Substitutions in a minibinder against a mycobacterial anti-sigma factor antagonist

The target was the anti-sigma factor antagonist from Mycobacterium: MSAPDPISTSVEHLDGVAVLTVGGEIDLSTAPAFEAAIAEALAEGPQVLVVDLSAMEFLASSGVRVLAAAHENLGKSGQLAIVADSAVTRRPIQLLGLDKIVALYPTLDDALGALRTTAEE

The starting binder was a 92-residue minibinder: SNYVEFPKNLTDEEFDELMKNDPDFKEEYLRRMGMVEVDESRFKSIEEVEAYVKKIDPNIEPLIIFDKETGVYAVIFESPEDREKFLKALNQ

Predicted structure:
């Protein structure tokens, strides 16, 4: 019998960008907590949400579905970017095709750098 | 009971090597993802996979993704029980 740990989340806000950092494992049992964390980060109305998965131990399809829903809910009013550095996080995102519609970066610095470049255009 | 931990920092090459050469790793990954892989020698379309699943249990609604480059259908279930039903049917 396994007893999965709860996910950890934290949010930083700077200049219209919210950075949600998530650790632990996202699967069917923890996906609701992940969804709630995203909703709380978005409730403050950031222009961009960066979801940093670099500390994530595992990302199941249920977690990718949460990210896809967040992208859809932002629509034209905002932008979602994802930081994923490991095959166990990047591969599910690519498998489900989310990388075709949401930007995927290997590091937080890369994501923040790209967002600064886009905003200055 | 115990579970298999996945290394956080797997490269694509390391992940591919494990999936190819470590059947215990592969089965645990697929299980954690709720996924079964089947290929185009078994099914010719997403609709055919859907029809097959419906014959097993009409209440099952999997996510089905086809990778044209590998010829593999990833069939992803919301519950371990549904995944097991599909696996058992395939092995008959």
């Amino acid at each position: 019998m396994s007893a999965p740990d709860p996910i950890s989340t934290s949010v930083e806000h700077l200049d219209g960008v919210a950075v949600l950092t998530v650790g632990g494992e996202i699967d069917l049992s923890t996906a609701p907590a992940f969804e709630a964390a995203i909703a709380e980060a978005l409730a403050e109305g950031p222009q961009v949400l960066v979801v940093d998965l670099s500390a994530m131990e595992f990302l199941a399809s249920s977690g990718v579905r949460v990210l896809a829903a967040a992208h859809e809910n932002l629509g034209k009013s905002g932008q979602l970017a994802i930081v994923a550095d490991s095959a166990v996080t990047r591969r599910p995102i690519q498998l489900l095709g989310l990388d075709k519609i949401v930007a995927l970066y290997p590091t937080l610095d890369d994501a923040l750098g790209a967002l600064r470049t886009t905003a200055e255009e | 009971s115990n579970y298999v931990e996945f290394p956080k920092n797997l490269t694509d090459e390391e992940f591919d090597e494990l999936m190819k050469n470590d059947p215990d790793f592969k089965e645990e990954y697929l299980r954690r993802m709720g996924m079964v892989e089947v290929d185009e020698s078994r099914f010719k379309s997403i609709e055919e996979v859907e029809a097959y699943v419906k014959k097993i249990d009409p209440n099952i609604e999997p996510l089905i993704i086809f990778d044209k480059e590998t010829g593999v259908y990833a069939v992803i279930f919301e519950s371990p029980e549904d995944r097991e039903k599909f696996l058992k049917a395939l092995n008959q």

All structures and binding effects described here were computed, and would need experiments to confirm them.

The first design combined R32S and M33Y in the binder's second helix. Arg32 formed salt bridges with target Glu25 and Asp27 and lay against Phe58, while Met33 contacted target Phe58, Ala60, Ser61 and Pro92. The variant was predicted to bind worse and was dropped. The binder shifted, with Tyr33 leaving target Phe58 and reaching Leu95 and Leu96, and Ser32 only grazing target Ser61. The lost salt bridges may have mattered, but either substitution could have been responsible.

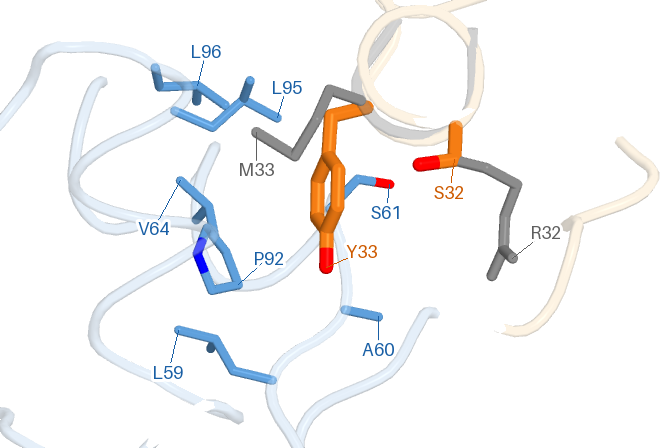
R32S and M33Y near target Ala60, Ser61, Pro92, Leu95 and Leu96, with the old binder overlaid on the new pose (old side chains gray, new orange, target blue). Dashes in these pictures mark polar contacts in a single prediction; the text goes by what most predictions agree on, which may be fewer bonds.

Y3W enlarged a binder loop residue that only brushed target Glu25. It left the predicted hold on the target about as it was, and the starting design remained the running best. Tryptophan found no lasting contact, suggesting that this position contributed little.

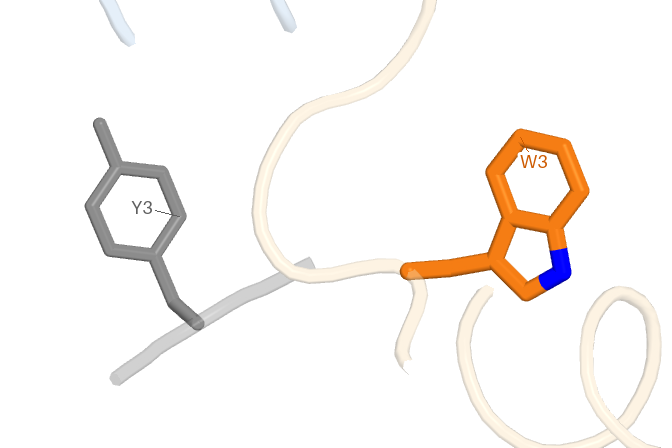
Y3W, with the old binder overlaid on the new pose and no target residue close enough to draw.

I76N put an amide in the binder's third strand, where isoleucine lightly touched target Ser61, Arg65, Leu95 and Leu96. The variant was predicted to associate less readily than the running best. Asn76 hydrogen-bonded to target Ser61 and Arg65, but binder Tyr29 and Met33 came away from target Phe58. The new bonds may not have repaid the cost of stripping water from the amide.

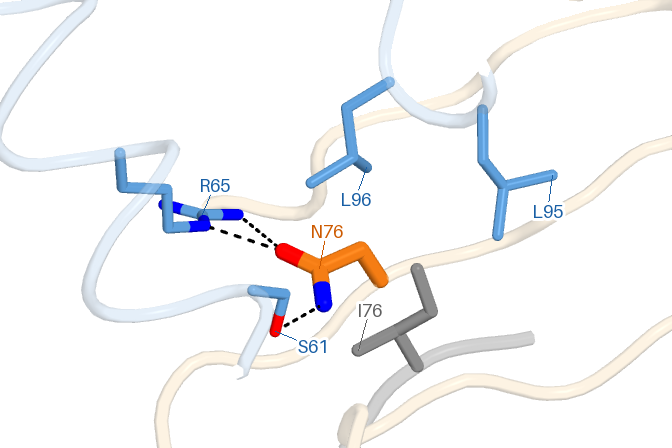
I76N with target Ser61, Arg65, Leu95 and Leu96.

N2E and Y3I altered the binder's N-terminal loop, where Asn2 had no stable contact and Tyr3 grazed target Glu25. Following these substitutions, the binder was expected to bind about as tightly as the running best. Neither new residue engaged the target, consistent with a peripheral segment.

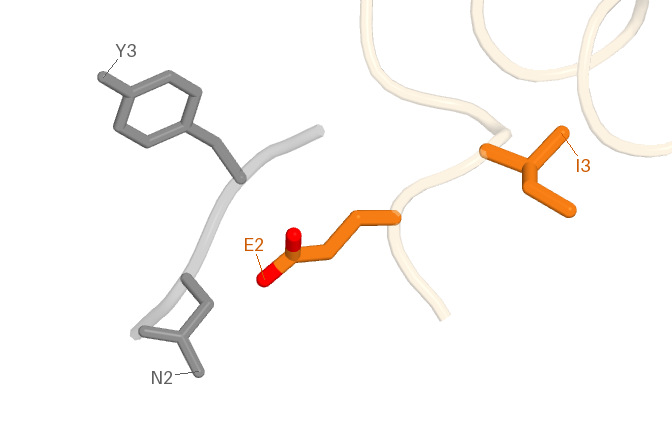
N2E and Y3I, with the old binder overlaid on the new pose and no target residue in range.

Next came K8A with R32M. Binder Lys8, in a loop, lay against target Glu57 and paired with its charge, while binder Arg32 bridged to target Glu25 and Asp27. This variant was dropped, with worse predicted binding. Ala8 kept the backbone hydrogen bond to target Ser86, and Met32 still touched target Phe58. The missing salt bridges were the likely cause, though the two positions could not be separated.

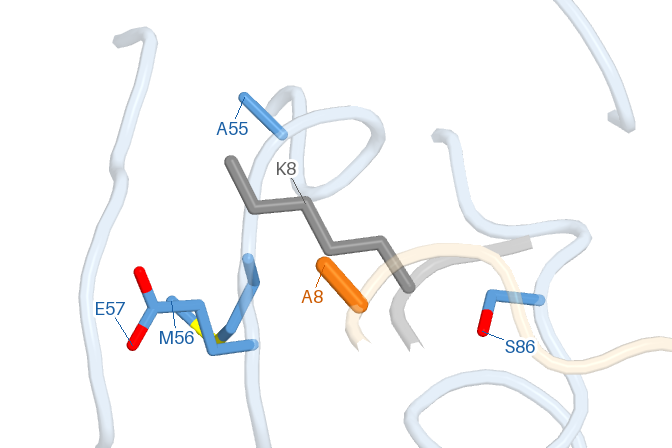
K8A with target Ala55, Met56, Glu57 and Ser86.

N2P changed a binder residue with no steady partner, and the accompanying I76V shortened the side chain near target Ser61, Arg65, Leu95 and Leu96. Together they left the modelled hold essentially unchanged. Val76 still brushed target Ser61 and Arg65, so a smaller hydrophobic residue seemed acceptable.

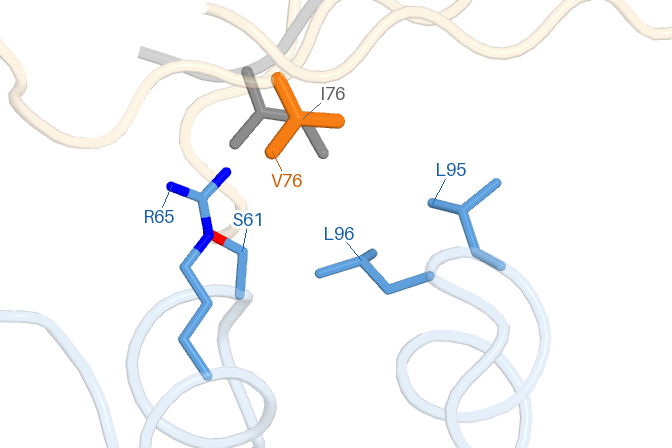
I76V with target Ser61, Arg65, Leu95 and Leu96.

K55S removed a charge from the binder's third helix, at a position without sustained target contact. The variant was computed to associate about as readily as the running best, probably because serine also stayed clear of the interface.

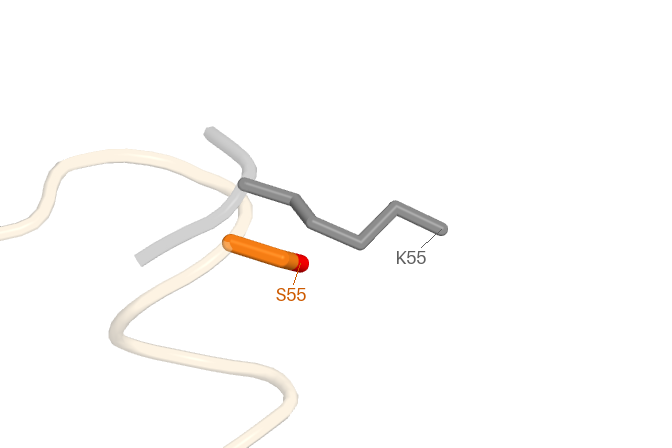
K55S, with no target residue near enough to show.

Y29W and E78R changed a binder helix residue resting on target Phe58 and a loop residue salt-bridged to target Arg65. Afterward, predicted binding was about as tight as before. Trp29 only skimmed target Phe58, Pro92 and Leu95, and Arg78 sat near the like charge of target Arg65. Either the original contacts mattered little, or new packing between binder Ile76 and target Leu96 compensated.

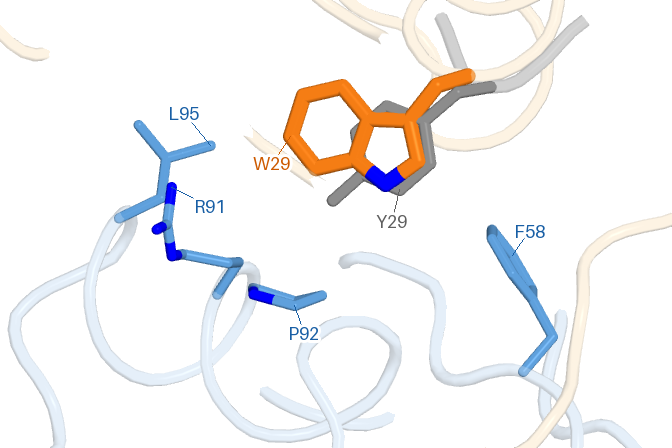
Y29W with target Phe58, Arg91, Pro92 and Leu95.

F15V and L63A trimmed two hydrophobic binder residues. Phe15, in the first helix, lay against target Ala87 and Arg91, and Leu63, in the second strand, met target Leu96. The variant was predicted to bind far worse and was dropped. No reliable bound arrangement emerged. Lost packing at the interface or within the binder was plausible, but neither substitution could be blamed alone.

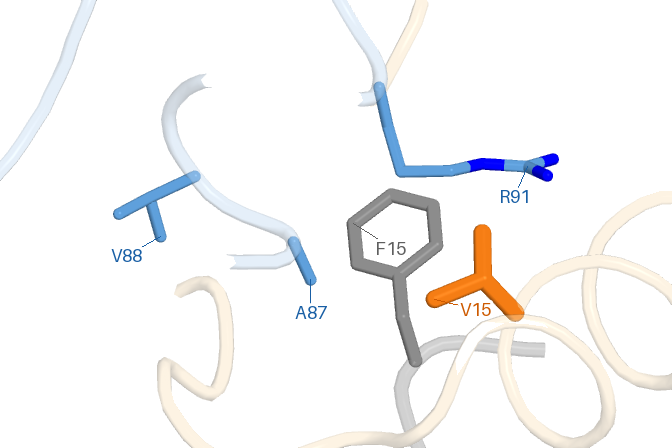
F15V with target Ala87, Val88 and Arg91.

F6M replaced a binder loop aromatic that contacted target Phe58 and Val88. It left the predicted grip much the same. Met6 retained only the contact with target Phe58, suggesting that a flexible hydrophobic side chain was sufficient.

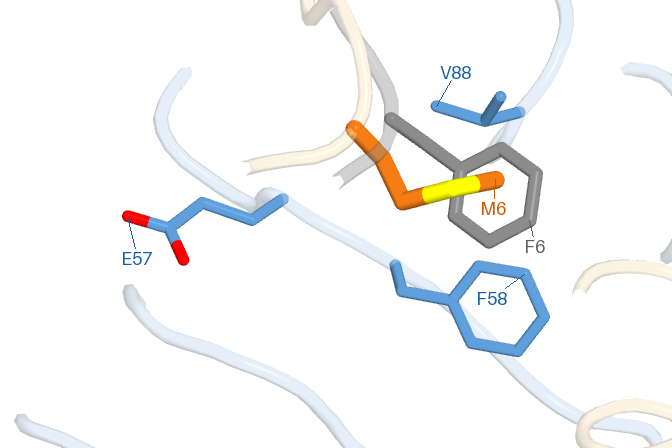
F6M with target Glu57, Phe58 and Val88.

M35Y put a ring in the binder's first strand, where methionine rested on target Leu95. Predicted association was weaker than for the running best. Tyr35 still reached that leucine, but binder Ile65 no longer did, and binder Met33 lost target Phe58. Despite added contacts from binder Ile76, the rigid ring seemed to disturb the surrounding fit.

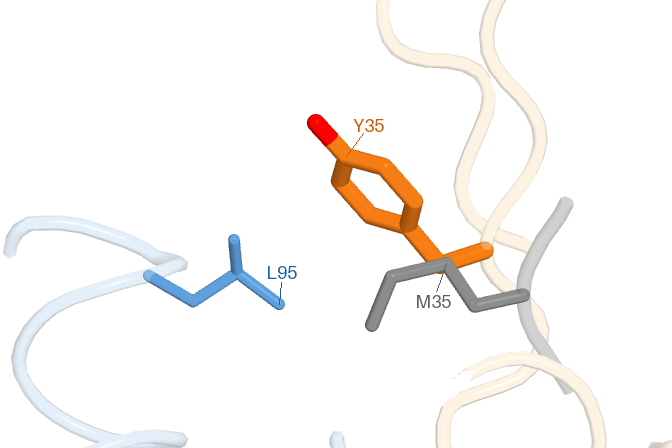
M35Y with target Leu95.

M33S shortened the binder side chain nestled among target Phe58, Ala60, Ser61 and Pro92. Following M33S, the binder was expected to bind less tightly. Serine made only glancing contacts and did not reach target Pro92, so methionine's long nonpolar chain was probably needed to fill this space.

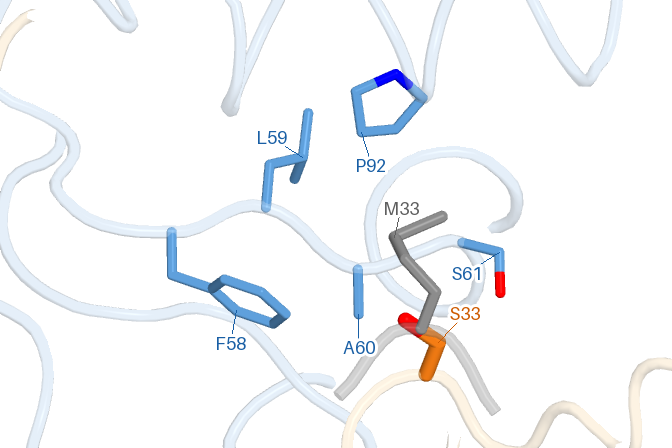
M33S with target Phe58, Leu59, Ala60, Ser61 and Pro92.

G34L added a side chain at a binder loop glycine with no steady target contact. The variant was predicted to bind better and was kept as the running best. Leu34 merely grazed target Ser61, which hardly explained the gain. Replacing glycine may have made the loop beside binder Met33 less flexible.

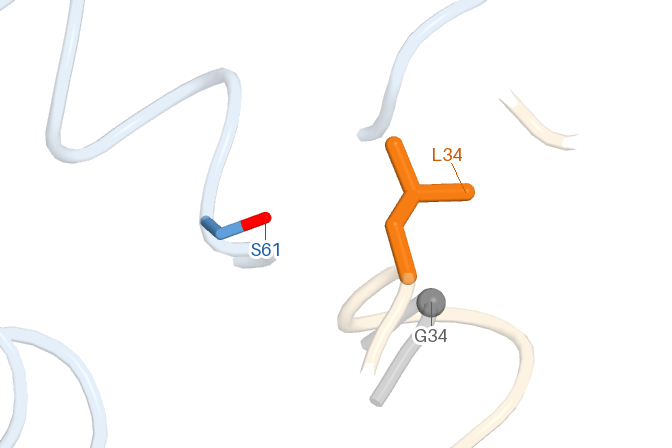
G34L with target Ser61.

D16Y replaced an aspartate in the binder's first helix that formed a salt bridge with target Arg91. It left the computed hold level with that of the running best. Tyr16 lay along the same arginine and hydrogen-bonded to it, apparently a fair exchange for the charge pair.

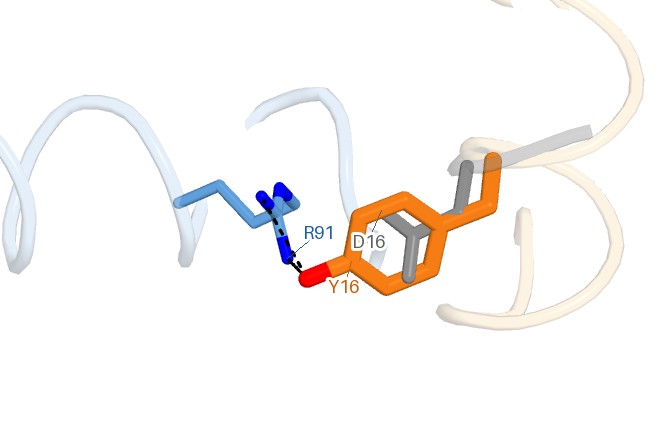
D16Y with target Arg91.

E5H and R32K came together. Binder Glu5, in a loop, sat near the like charge of target Glu57, while binder Arg32 engaged target Glu25, Asp27 and Phe58. The variant was predicted to associate more readily and became the running best. Lys32 preserved the arginine's contacts, and His5 made no stable ones. Relief of charge repulsion was a reasonable explanation, although neither substitution was tested alone.

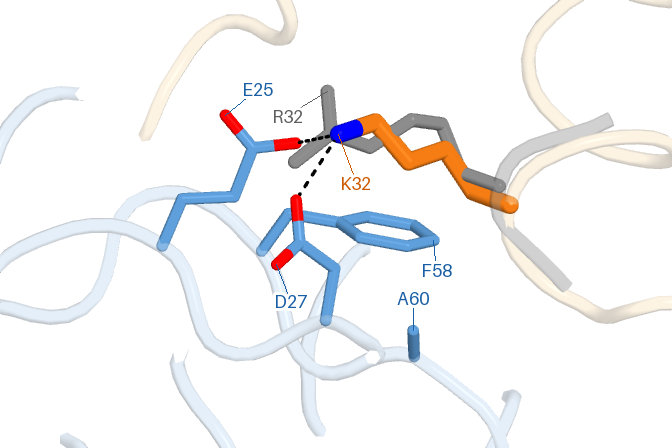
R32K with target Glu25, Asp27, Phe58 and Ala60.

P7Y replaced a binder loop proline that lightly touched target Glu57, Ser86 and Val88. With this substitution, the binder was expected to bind less tightly. Tyr7 settled against target Glu57, Phe58 and Val88, but binder Phe6 lost target Phe58. The tyrosine may have displaced its neighbor, or the loop may have needed proline's rigidity.

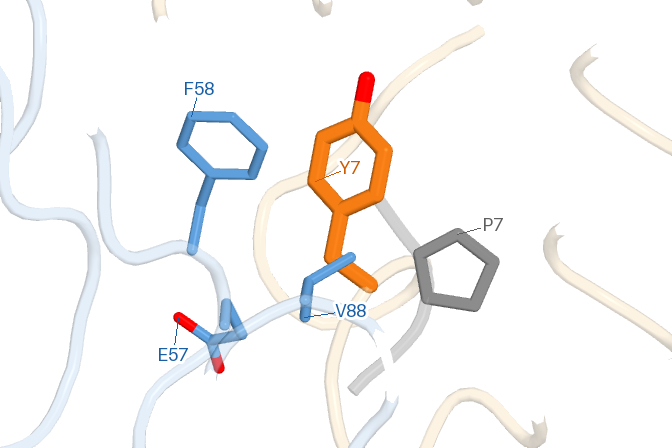
P7Y with target Glu57, Phe58 and Val88.

L30A shortened a residue in the binder's second helix that had no persistent target contact. It left the predicted hold tighter and was carried forward. Ala30 made no steady contact either, while binder Lys32 lost its bridge to target Asp27 and binder Met35 came off target Leu95. The contacts did not explain the improvement.

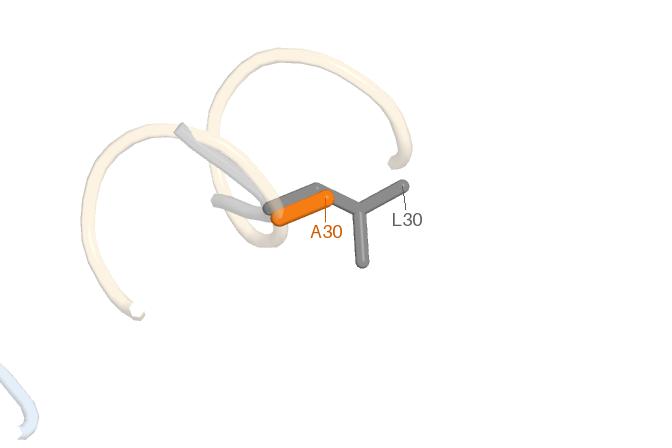
L30A, with no target residue close enough to draw.

I76Q changed the binder isoleucine that by now sat against target Leu95 and Leu96. The variant was predicted to associate less readily than the running best. Gln76 hydrogen-bonded to target Ser61 and Arg65 and kept target Leu96, but lost Leu95. As with asparagine, polar bonds seemed a poor trade for a nonpolar side chain beside these leucines.

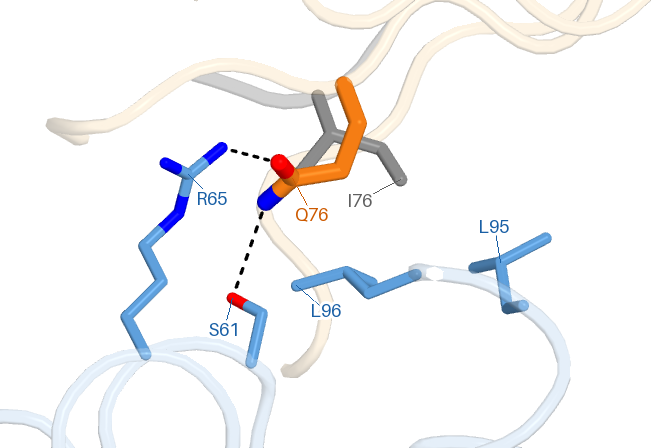
I76Q with target Ser61, Arg65, Leu95 and Leu96.

The best design overall carried E5H, L30A, R32K and G34L, and was predicted to bind far better than the start, with a confidently modelled interface: SNYVHFPKNLTDEEFDELMKNDPDFKEEYARKMLMVEVDESRFKSIEEVEAYVKKIDPNIEPLIIFDKETGVYAVIFESPEDREKFLKALNQ

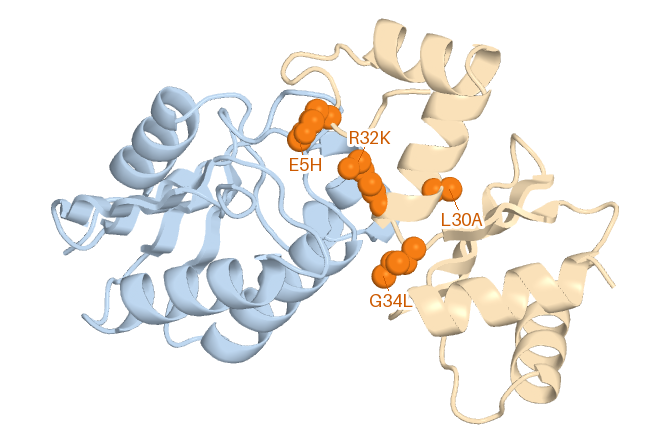
The final complex, with the target pale blue, the binder pale orange, and the E5H, L30A, R32K and G34L side chains as orange spheres.

Overall, the predictions favored hydrophobic packing supported by complementary charges. Binder Phe6, Tyr29, Lys32 and Met33 gathered around target Phe58, with a long nonpolar side chain preferred at 33 and methionine tolerated at 6. Binder Leu63, Ile65 and Ile76 covered target Leu95 and Leu96, and binder Phe15 lay against target Ala87 and Arg91. The binder backbone at 8 and 10 hydrogen-bonded to the target loop containing Ser86 and Ala87. A positive residue at binder position 32 met target Glu25, while binder Asp12 paired with target Arg90 and Arg91. The salt bridges from binder Asp16 and Glu78 appeared more replaceable.

The predicted gains came with the main packing preserved: leucine at binder position 34, alanine at 30, and histidine at 5 together with lysine at 32. The predictions disfavored serine at 33, amides at 76, tyrosine at 7 or 35, shrinking 15 and 63 together, and removing the positive charges at 8 and 32 together.